An antibody that binds a site made mostly of loops faces a chemical problem: it must cover apolar side chains while replacing the hydrogen bonds that polar groups and exposed backbone would otherwise make with water. The protein with UniProt accession Q58428 presented such a site to an antibody Fv.

Target sequence: SGGKDINYIEVNYEIKKGSLFPPGFVDCNENISYNDEVVLIKDDTFLGIGRALMSGFEMKKAKHGALVNIRNVKS

Starting design: VH: QITLKESGPTLVKPTQTLTLTCSFSGFSLTTSGMGVGWIRQPPGKALEWLALIDWDDDKYHTTSLKTRLTISKDTSKNQVVLTMTNMDPVDTATYYCAREEYPFGSGYYFDYWGQGTTVTVSS VL: ELVLTQPPSVSAAPGQKVTISCSGSSSNIGNNYVSWYQQLPGTAPKLLIYENNKRPSGIPDRFSGSKSGTSATLGITGLQTGDEADYYCGTWDSYLSVYVFGGGTELTVL

Backbone model:
């Protein structure tokens, strides 16, 4: 499968446009780079699209700051 | 009732190390989303954020003073300690500790502050 | 250096409205929540606004906050002499991994 090659970010809540902060973050593809387009998922369900504000490796360690700018939410 | 109080010397000599203790009550640094930061204010000047330690023992320091600052916590005593080496007269300021609250995706703010302690650096 | 820029001073008459701006960048105001702090003379700062536009309990609704792009604004209506204070914006900077305050704005009520 190409699952680990997809710029996914797993979250624990129903997202809105704005920012994803660390408490809502669950996991991600650690190879995401700053400014990459990312897909936000919850329980394997697509929720929307955002732009990475740091690398995936950094996201896994982050305690402060917005991780993703959420641009589109599936209606 | 949430309170924080700074303690430590009010007068230090140049080159000495300053150690300040923030003693707090009404919350615990074992609680997810909590942190304690230090902010200083030279007389008549702006607030300057110095350092922060959170519940997970992650530490953050202002870039310009990173090599001079150490921050630590003792969760059993509800204390946070700031150490600043090589003090200089320009470091004369009021030093505050403050609680950072980080509720679910809400962001970053200092909702409770101590009264501050004034430290003068003079020979 | 100065990451967040505020005007050094503003003034207005009692009963009037004033706004205080805070200019930053995408790594701070653009993508993170902004808070405002009031520091009355001789006292510690107090949280006035959090999450861009929310008021803690006890802060009257004549204090308001807003954010557009990389700029935030504190609004104060019905000015009272007791509002004379320094006002600071603050936010996290995700690029620098530090918290930053603006340079402060001195409000004078004339």
């Amino acid at each position: 499968s190409g699952g680990k090659d997809i710029n996914y970010i797993e979250v624990n809540y129903e997202i809105k446009k704005g920012s994803l902060f660390p408490p809502g973050f669950v996991d991600c593809n650690e190879n995401i780079s700053y400014n990459d387009e990312v897909v936000l998922i919850k329980d394997d369900t697509f929720l929307g699209i955002g732009r990475a504000l740091m690398s995936g490796f950094e996201m896994k360690k982050a305690k402060h700051g917005a991780l993703v700018n959420i641009r589109n939410v599936k209606s | 009732q949430i309170t924080l109080k700074e303690s430590g010397p009010t007068l230090v000599k140049p080159t000495q190390t300053l150690t300040l203790t923030c003693s707090f009550s009404g919350f615990s640094l074992t609680t997810s989303g909590m942190g304690v930061g230090w902010i200083r204010q030279p007389p008549g000047k702006a607030l300057e954020w110095l350092a922060l330690i959170d519940w997970d023992d992650d530490k953050y320091h202002t870039t310009s003073l990173k090599t001079r600052l150490t921050i630590s916590k003792d969760t059993s005593k509800n204390q946070v300690v700031l150490t600043m080496t090589n003090m200089d007269p320009v470091d004369t300021a009021t030093y505050y500790c403050a609680r950072e609250e980080y509720p679910f995706g809400s962001g970053y703010y200092f909702d409770y502050w101590g009264q501050g302690t004034t430290v003068t650096v003079s020979s | 250096e100065l990451v967040l820029t505020q005007p050094p001073s503003v003034s207005a008459a009692p009963g009037q409205k004033v706004t205080i701006s805070c200019s930053g960048s995408s790594s701070n105001i653009g993508n993170n929540y902004v808070s405002w702090y009031q520091q009355l003379p001789g006292t510690a700062p107090k949280l006035l606004i959090y999450e861009n536009n929310k008021r803690p309990s006890g802060i009257p609704d004549r204090f308001s906050g807003s954010k557009s792009g990389t700029s935030a604004t504190l609004g104060i209506t019905g000015l009272q002499t007791g509002d004379e204070a320094d006002y600071y914006c603050g936010t996290w900077d995700s690029y620098l991994s530090v918290y930053v305050f603006g340079g402060g704005t001195e409000l004078t009520v004339l």

All structures and changes in binding were computed predictions, and none was measured in the laboratory. The prefixes H: and L: mark the binder's heavy and light chains, unprefixed residues belong to the target, and numbering is sequential along each chain. Each mutant was made from the current lead, initially the starting design, which had no reliable binding pose.

## Mutant 1: H:Gly105

The first mutation was H:Gly105 to Trp, in CDR-H3, where no starting contacts could be assigned. With Trp in place, the binder was predicted to match the current lead, which was retained. The pose stayed uncertain, so a large aromatic ring here was apparently insufficient alone.

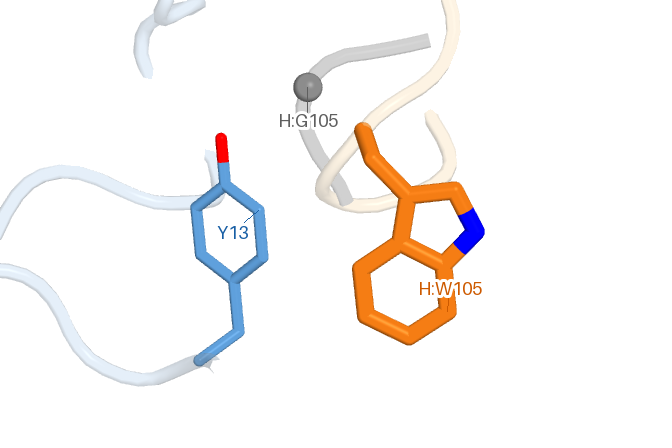
H:Gly105 to Trp near Tyr13, with the old binder laid onto the new pose, the old residue gray, the new orange and the target's residues blue. These views use one predicted model apiece and draw its polar contacts as dashes; the text counts only contacts that most of the models share.

## Mutant 2: H:Pro103

H:Pro103 to Ser replaced a rigid residue of the same loop, also without assignable contacts. Its predicted standing was level with the current lead, and it was not kept. Freeing the backbone here did not settle the pose.

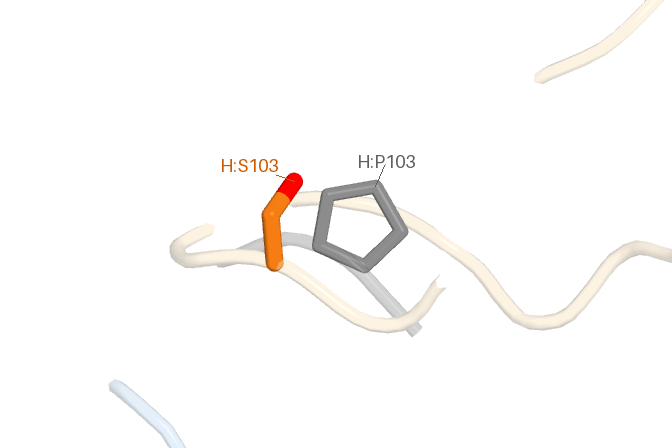
H:Pro103 to Ser, with no target residue close enough to be drawn.

## Mutant 3: H:Phe104, H:Gly105 and H:Ser106

H:Phe104 to Ser, H:Gly105 to Trp and H:Ser106 to Gly were combined in the still unplaced loop. For the binder in complex with the target, this was a predicted affinity-enhancing change, and it became the current lead.

A pose emerged in which H:Trp105 rested against Tyr13 and Gly24, H:Ser104 grazed Pro23, and H:Gly106 brushed Phe21 and Pro23. Since Trp alone had not helped, its smaller neighbours may have given the ring room to reach the surface.

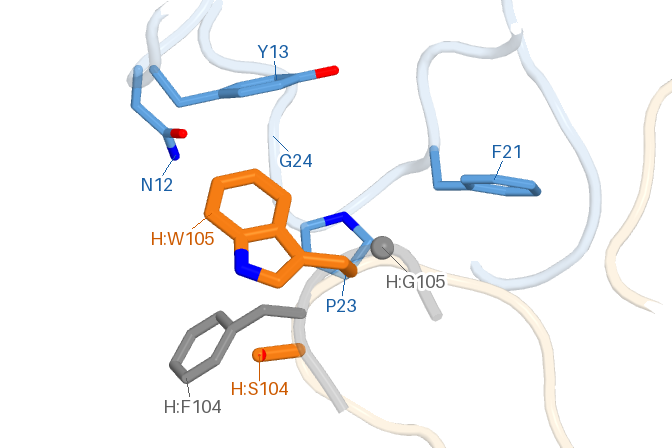
H:Gly105 to Trp and H:Phe104 to Ser, with Tyr13, Phe21, Pro23 and Gly24.

## Mutant 4: H:Tyr60, H:Glu100 and L:Trp92

This mutant carried H:Tyr60 to Leu in CDR-H2, H:Glu100 to Thr in CDR-H3 and L:Trp92 to Leu in CDR-L3. Both aromatic residues had packed against His64, which the glutamate only skimmed. With these mutations, the binder was predicted to fall far below the current lead and was discarded.

No dependable pose remained. Leucine may be a poor substitute for flat rings around an imidazole, although the three effects were not separated.

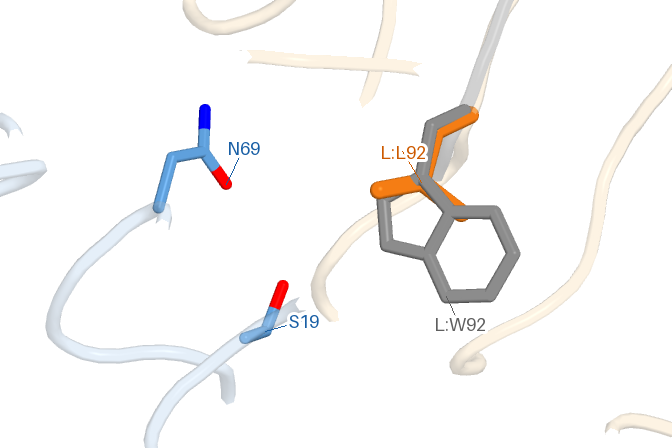
L:Trp92 to Leu, with Ser19 and Asn69, and the old binder laid onto the new pose.

## Mutant 5: H:Glu101, H:Pro103 and H:Gly107

H:Glu101 to Pro, H:Pro103 to Ser and H:Gly107 to Thr altered CDR-H3 residues of which only H:Pro103 had reached the target, lightly, at Pro23. The set stood above the current lead in predicted binding and was carried forward.

H:Thr107 and H:Trp105 now lay against Phe21, while H:Pro101 and H:Ser103 made no lasting contact. H:Gly106 formed a backbone-to-backbone hydrogen bond with Gly65, and H:Asp54 exchanged its salt bridge to Lys63 for a hydrogen bond to His64. These gains presumably outweighed the lost packing of H:Trp55 on Lys63 and H:Tyr102 on Pro22.

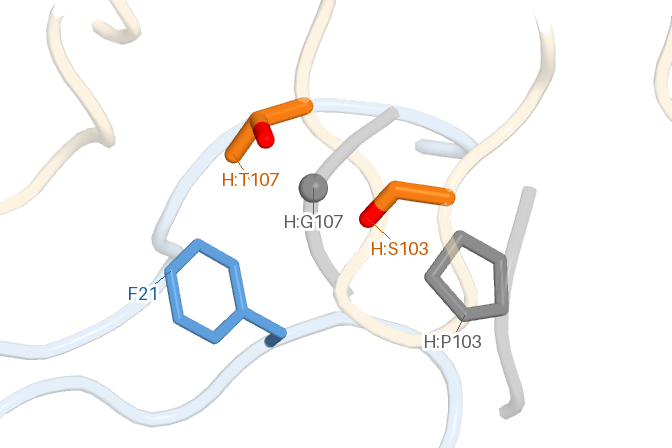
H:Gly107 to Thr and H:Pro103 to Ser, with Phe21.

## Mutant 6: H:Trp105 and L:Asn31

H:Trp105 to Tyr was paired with L:Asn31 to Leu in CDR-L1. The tryptophan had covered Phe21; the asparagine had hydrogen-bonded to Ser19 through both backbone and side chain and leaned on Leu53 and Asn69. In the modelled complex, the variant was strongly affinity-reducing, and it was dropped.

H:Tyr105 lay on Tyr13 instead, and L:Leu31 kept only the backbone bond and the Leu53 contact. Hydrogen bonds from H:Gly106 to Gly65 and from H:Asp54 and H:Tyr108 to His64 disappeared, despite new heavy-chain contacts with Lys63 and His64. Leucine cannot reproduce an amide's hydrogen bonding, but either mutation could have caused the decline.

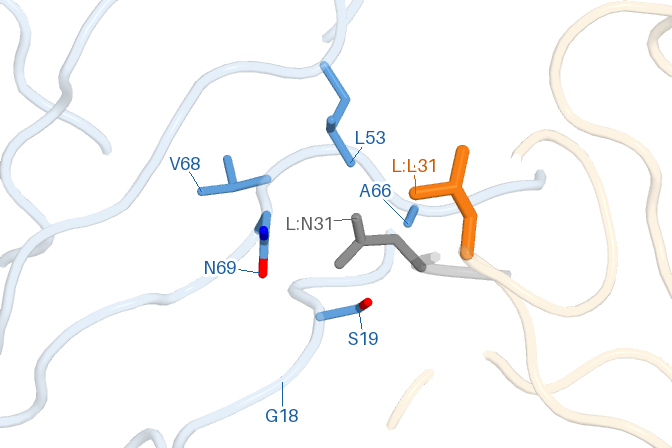
L:Asn31 to Leu, with Ser19, Leu53, Ala66 and Asn69.

## Mutant 7: Five CDR-H3 positions

The mutations were H:Glu100 to Gly, H:Pro101 to Glu, H:Tyr102 to Asp, H:Ser104 to Tyr and H:Gly106 to Ala. The first two positions had lacked steady contacts. H:Tyr102 had bonded to the Lys63 backbone and packed against His64, H:Ser104 had grazed Pro23, and H:Gly106 had paired with Gly65. With all five in place, the binder was predicted to outperform the current lead and replaced it.

H:Asp102 both touched and hydrogen-bonded to His64, which also gained H:Trp55 as a packing partner. H:Ala106 kept the Gly65 bond and reached Phe21, while the other three made no steady contact. A carboxylate suits a histidine's ring NH, which may have contributed, but no mutation was isolated.

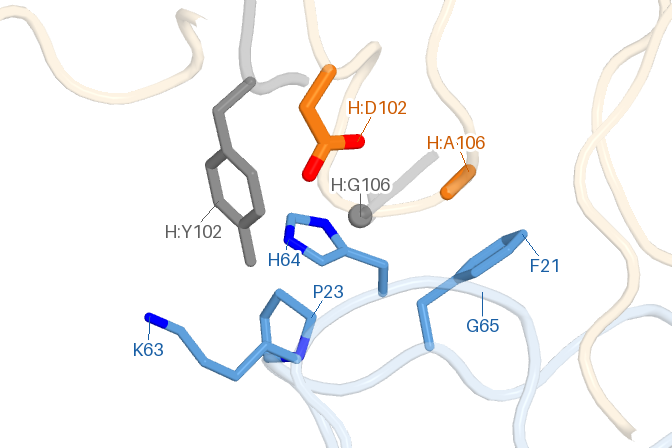
H:Gly106 to Ala and H:Tyr102 to Asp, with Phe21, Lys63, His64 and Gly65.

## Mutant 8: H:Tyr104 and H:Trp105

H:Tyr104 to Trp changed a residue without a steady partner, and H:Trp105 to Phe one that by then lay on Pro23 and Lys63. The pair's computed standing matched the current lead, so it was not adopted.

H:Phe105 met Phe21 and H:Trp104 brushed Pro23. L:Asn32 and L:Tyr33 gained packing on Gly65 and Phe21 respectively, while H:Trp55 left His64, suggesting a roughly even exchange.

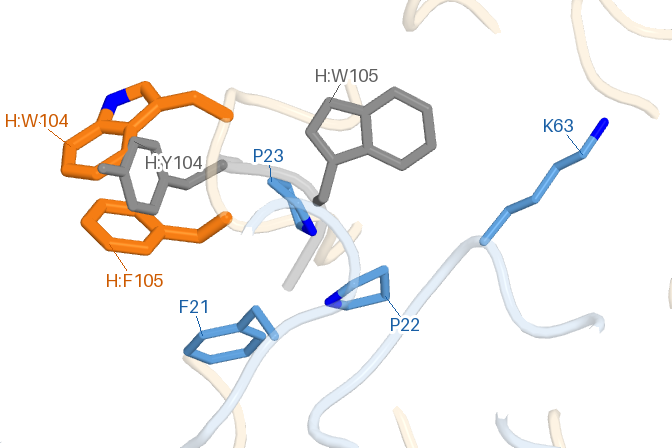
H:Trp105 to Phe and H:Tyr104 to Trp, with Phe21, Pro22, Pro23 and Lys63.

## Mutant 9: L:Ser97

L:Ser97 to Arg put a positive charge at a CDR-L3 position with no consistent contact. For the complex, this was a predicted affinity-neutral change, and it was set aside.

The arginine formed a salt bridge with Glu58 but approached Lys61, so attraction and repulsion may have cancelled. L:Tyr95 gained a backbone hydrogen bond with Leu53, while L:Trp92 lost its packing on His64.

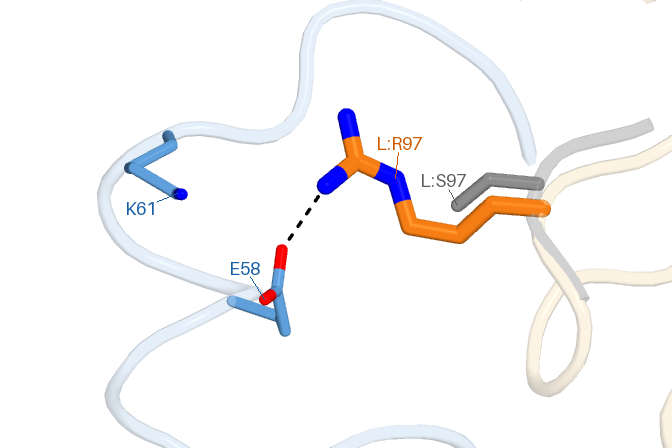
L:Ser97 to Arg, with Glu58 and Lys61.

## Mutant 10: H:Ser103 and H:Tyr104

H:Ser103 to Ile and H:Tyr104 to Gly replaced two residues that had not steadily engaged the target. With both in place, the binder was predicted to underperform the current lead and was rejected.

H:Ile103 found no partner and H:Gly104 only skimmed Pro23. The contacts did not explain the loss, which may have reflected altered loop conformation.

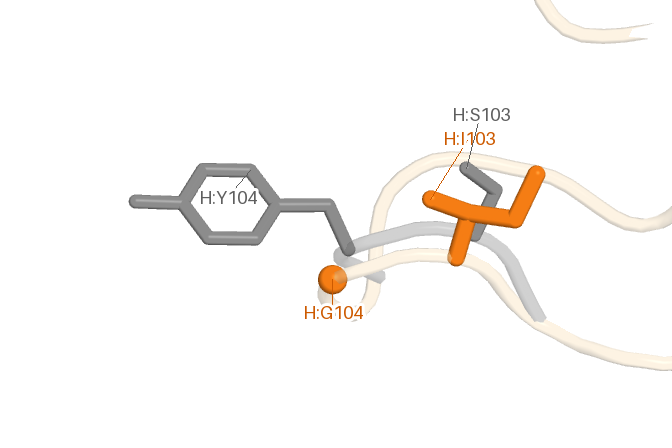
H:Tyr104 to Gly and H:Ser103 to Ile, with no target residue near enough to be drawn.

## Mutant 11: H:Trp105 and H:Ala106

H:Trp105 to Phe shrank the ring lying on Pro23 and Lys63, and H:Ala106 to Gly removed a methyl group from the residue touching Phe21 and bonded to Gly65. In predicted binding, the pair stood slightly above the current lead and succeeded it.

H:Phe105 packed against Phe21, H:Gly106 kept the Gly65 bond and added a backbone hydrogen bond to His64, and H:Asp54 regained its salt bridge with Lys63. Glycine may have let the backbone fit more closely while the phenyl ring covered Phe21.

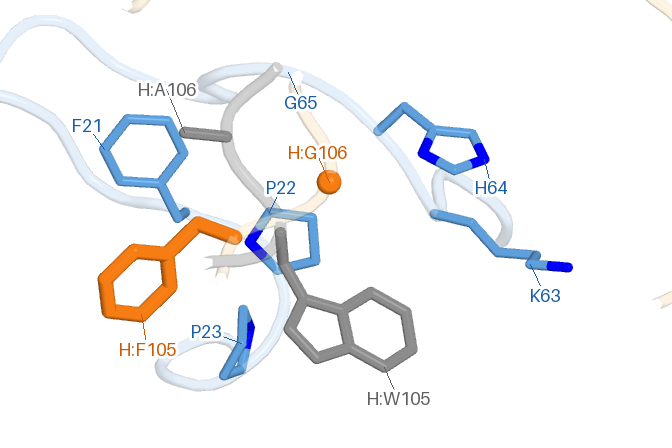
H:Trp105 to Phe and H:Ala106 to Gly, with Phe21, Pro23, Lys63, His64 and Gly65.

## Mutant 12: H:Ser103 and H:Tyr104

H:Ser103 to Thr and H:Tyr104 to Trp enlarged two residues that still lacked stable contacts. In the modelled complex the variant was affinity-neutral, and the current lead was retained. H:Trp104 settled on Pro23, a contact that apparently added little.

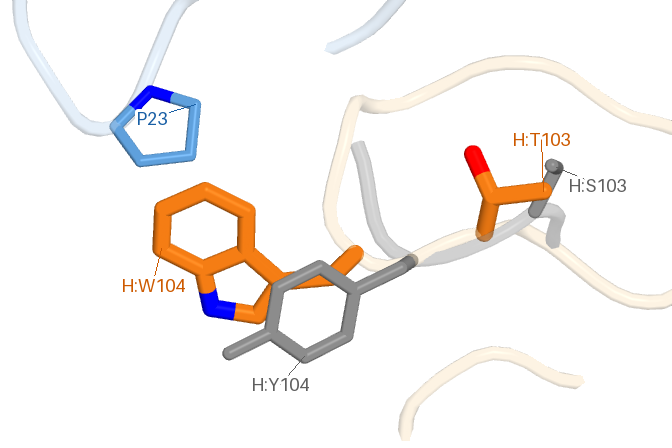
H:Tyr104 to Trp and H:Ser103 to Thr, with Pro23.

## Mutant 13: L:Tyr95

L:Tyr95 to Phe removed the hydroxyl from a CDR-L3 ring resting on Tyr34. With Phe in place, the binder was predicted to equal the current lead and was not kept. The ring contact persisted and H:Asp56 gained packing on Lys63, so the hydroxyl appeared dispensable.

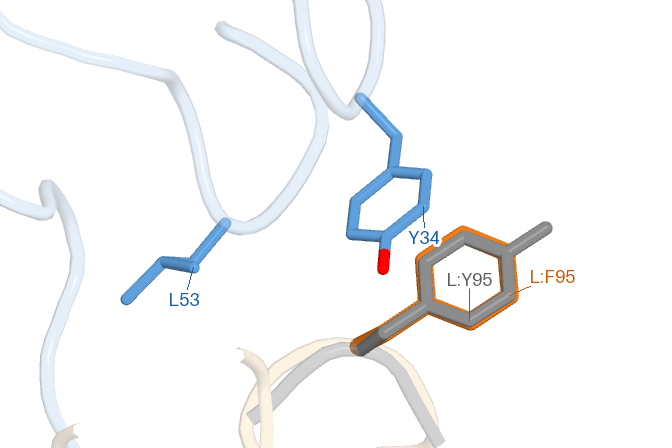
L:Tyr95 to Phe, with Tyr34 and Leu53.

## Mutant 14: H:Tyr108 and L:Ser26

H:Tyr108 to Gln replaced a CDR-H3 ring lying against His64, and L:Ser26 to Thr altered a CDR-L1 residue in glancing contact with Leu53 and Asn69. The pair's predicted standing was far below the current lead, and it was discarded.

The binder could no longer be placed reliably. As in mutant 4, lost aromatic packing on His64 was a plausible cause, though the light-chain mutation could not be excluded.

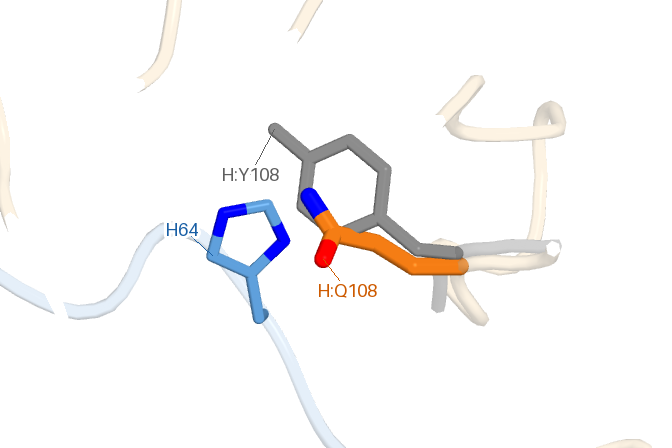
H:Tyr108 to Gln beside His64, with the old binder laid onto the new pose.

## What the predictions favored

Mutant 11 was the best design overall. It differed from the start only in CDR-H3 and was predicted to bind far better, with moderate confidence in the interface.

Final design: VH: QITLKESGPTLVKPTQTLTLTCSFSGFSLTTSGMGVGWIRQPPGKALEWLALIDWDDDKYHTTSLKTRLTISKDTSKNQVVLTMTNMDPVDTATYYCARGEDSYFGTYYFDYWGQGTTVTVSS VL: ELVLTQPPSVSAAPGQKVTISCSGSSSNIGNNYVSWYQQLPGTAPKLLIYENNKRPSGIPDRFSGSKSGTSATLGITGLQTGDEADYYCGTWDSYLSVYVFGGGTELTVL

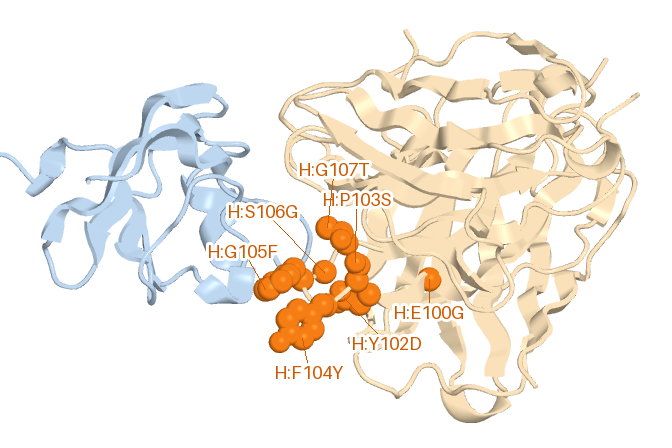
The final complex, with the target pale blue, the binder pale orange and side chains that differ from the start as orange spheres.

The predictions favored enclosing His64 with aromatic rings from H:Trp55, H:Tyr60, H:Tyr108 and L:Trp92, and meeting Lys63 with carboxylates from H:Asp54, H:Asp56 and H:Asp58. In CDR-H3 they favored a hydrophobic ring, H:Phe105, on Phe21, followed by a small residue, H:Gly106, whose backbone bonded to His64 and Gly65. The light chain supplied the L:Asn31 amide for Ser19, the polar L:Asn32 and L:Ser94 for the Ala66 backbone, and Tyr or Phe at L:95 for Tyr34.

Extra bulk near Pro23 and a charge beside Glu58 and Lys61 brought no predicted gain. The changes to avoid, each seen only in combination, were replacing the rings around His64 with nonaromatic residues, pairing L:Leu31 with H:Tyr105, and pairing H:Ile103 with H:Gly104.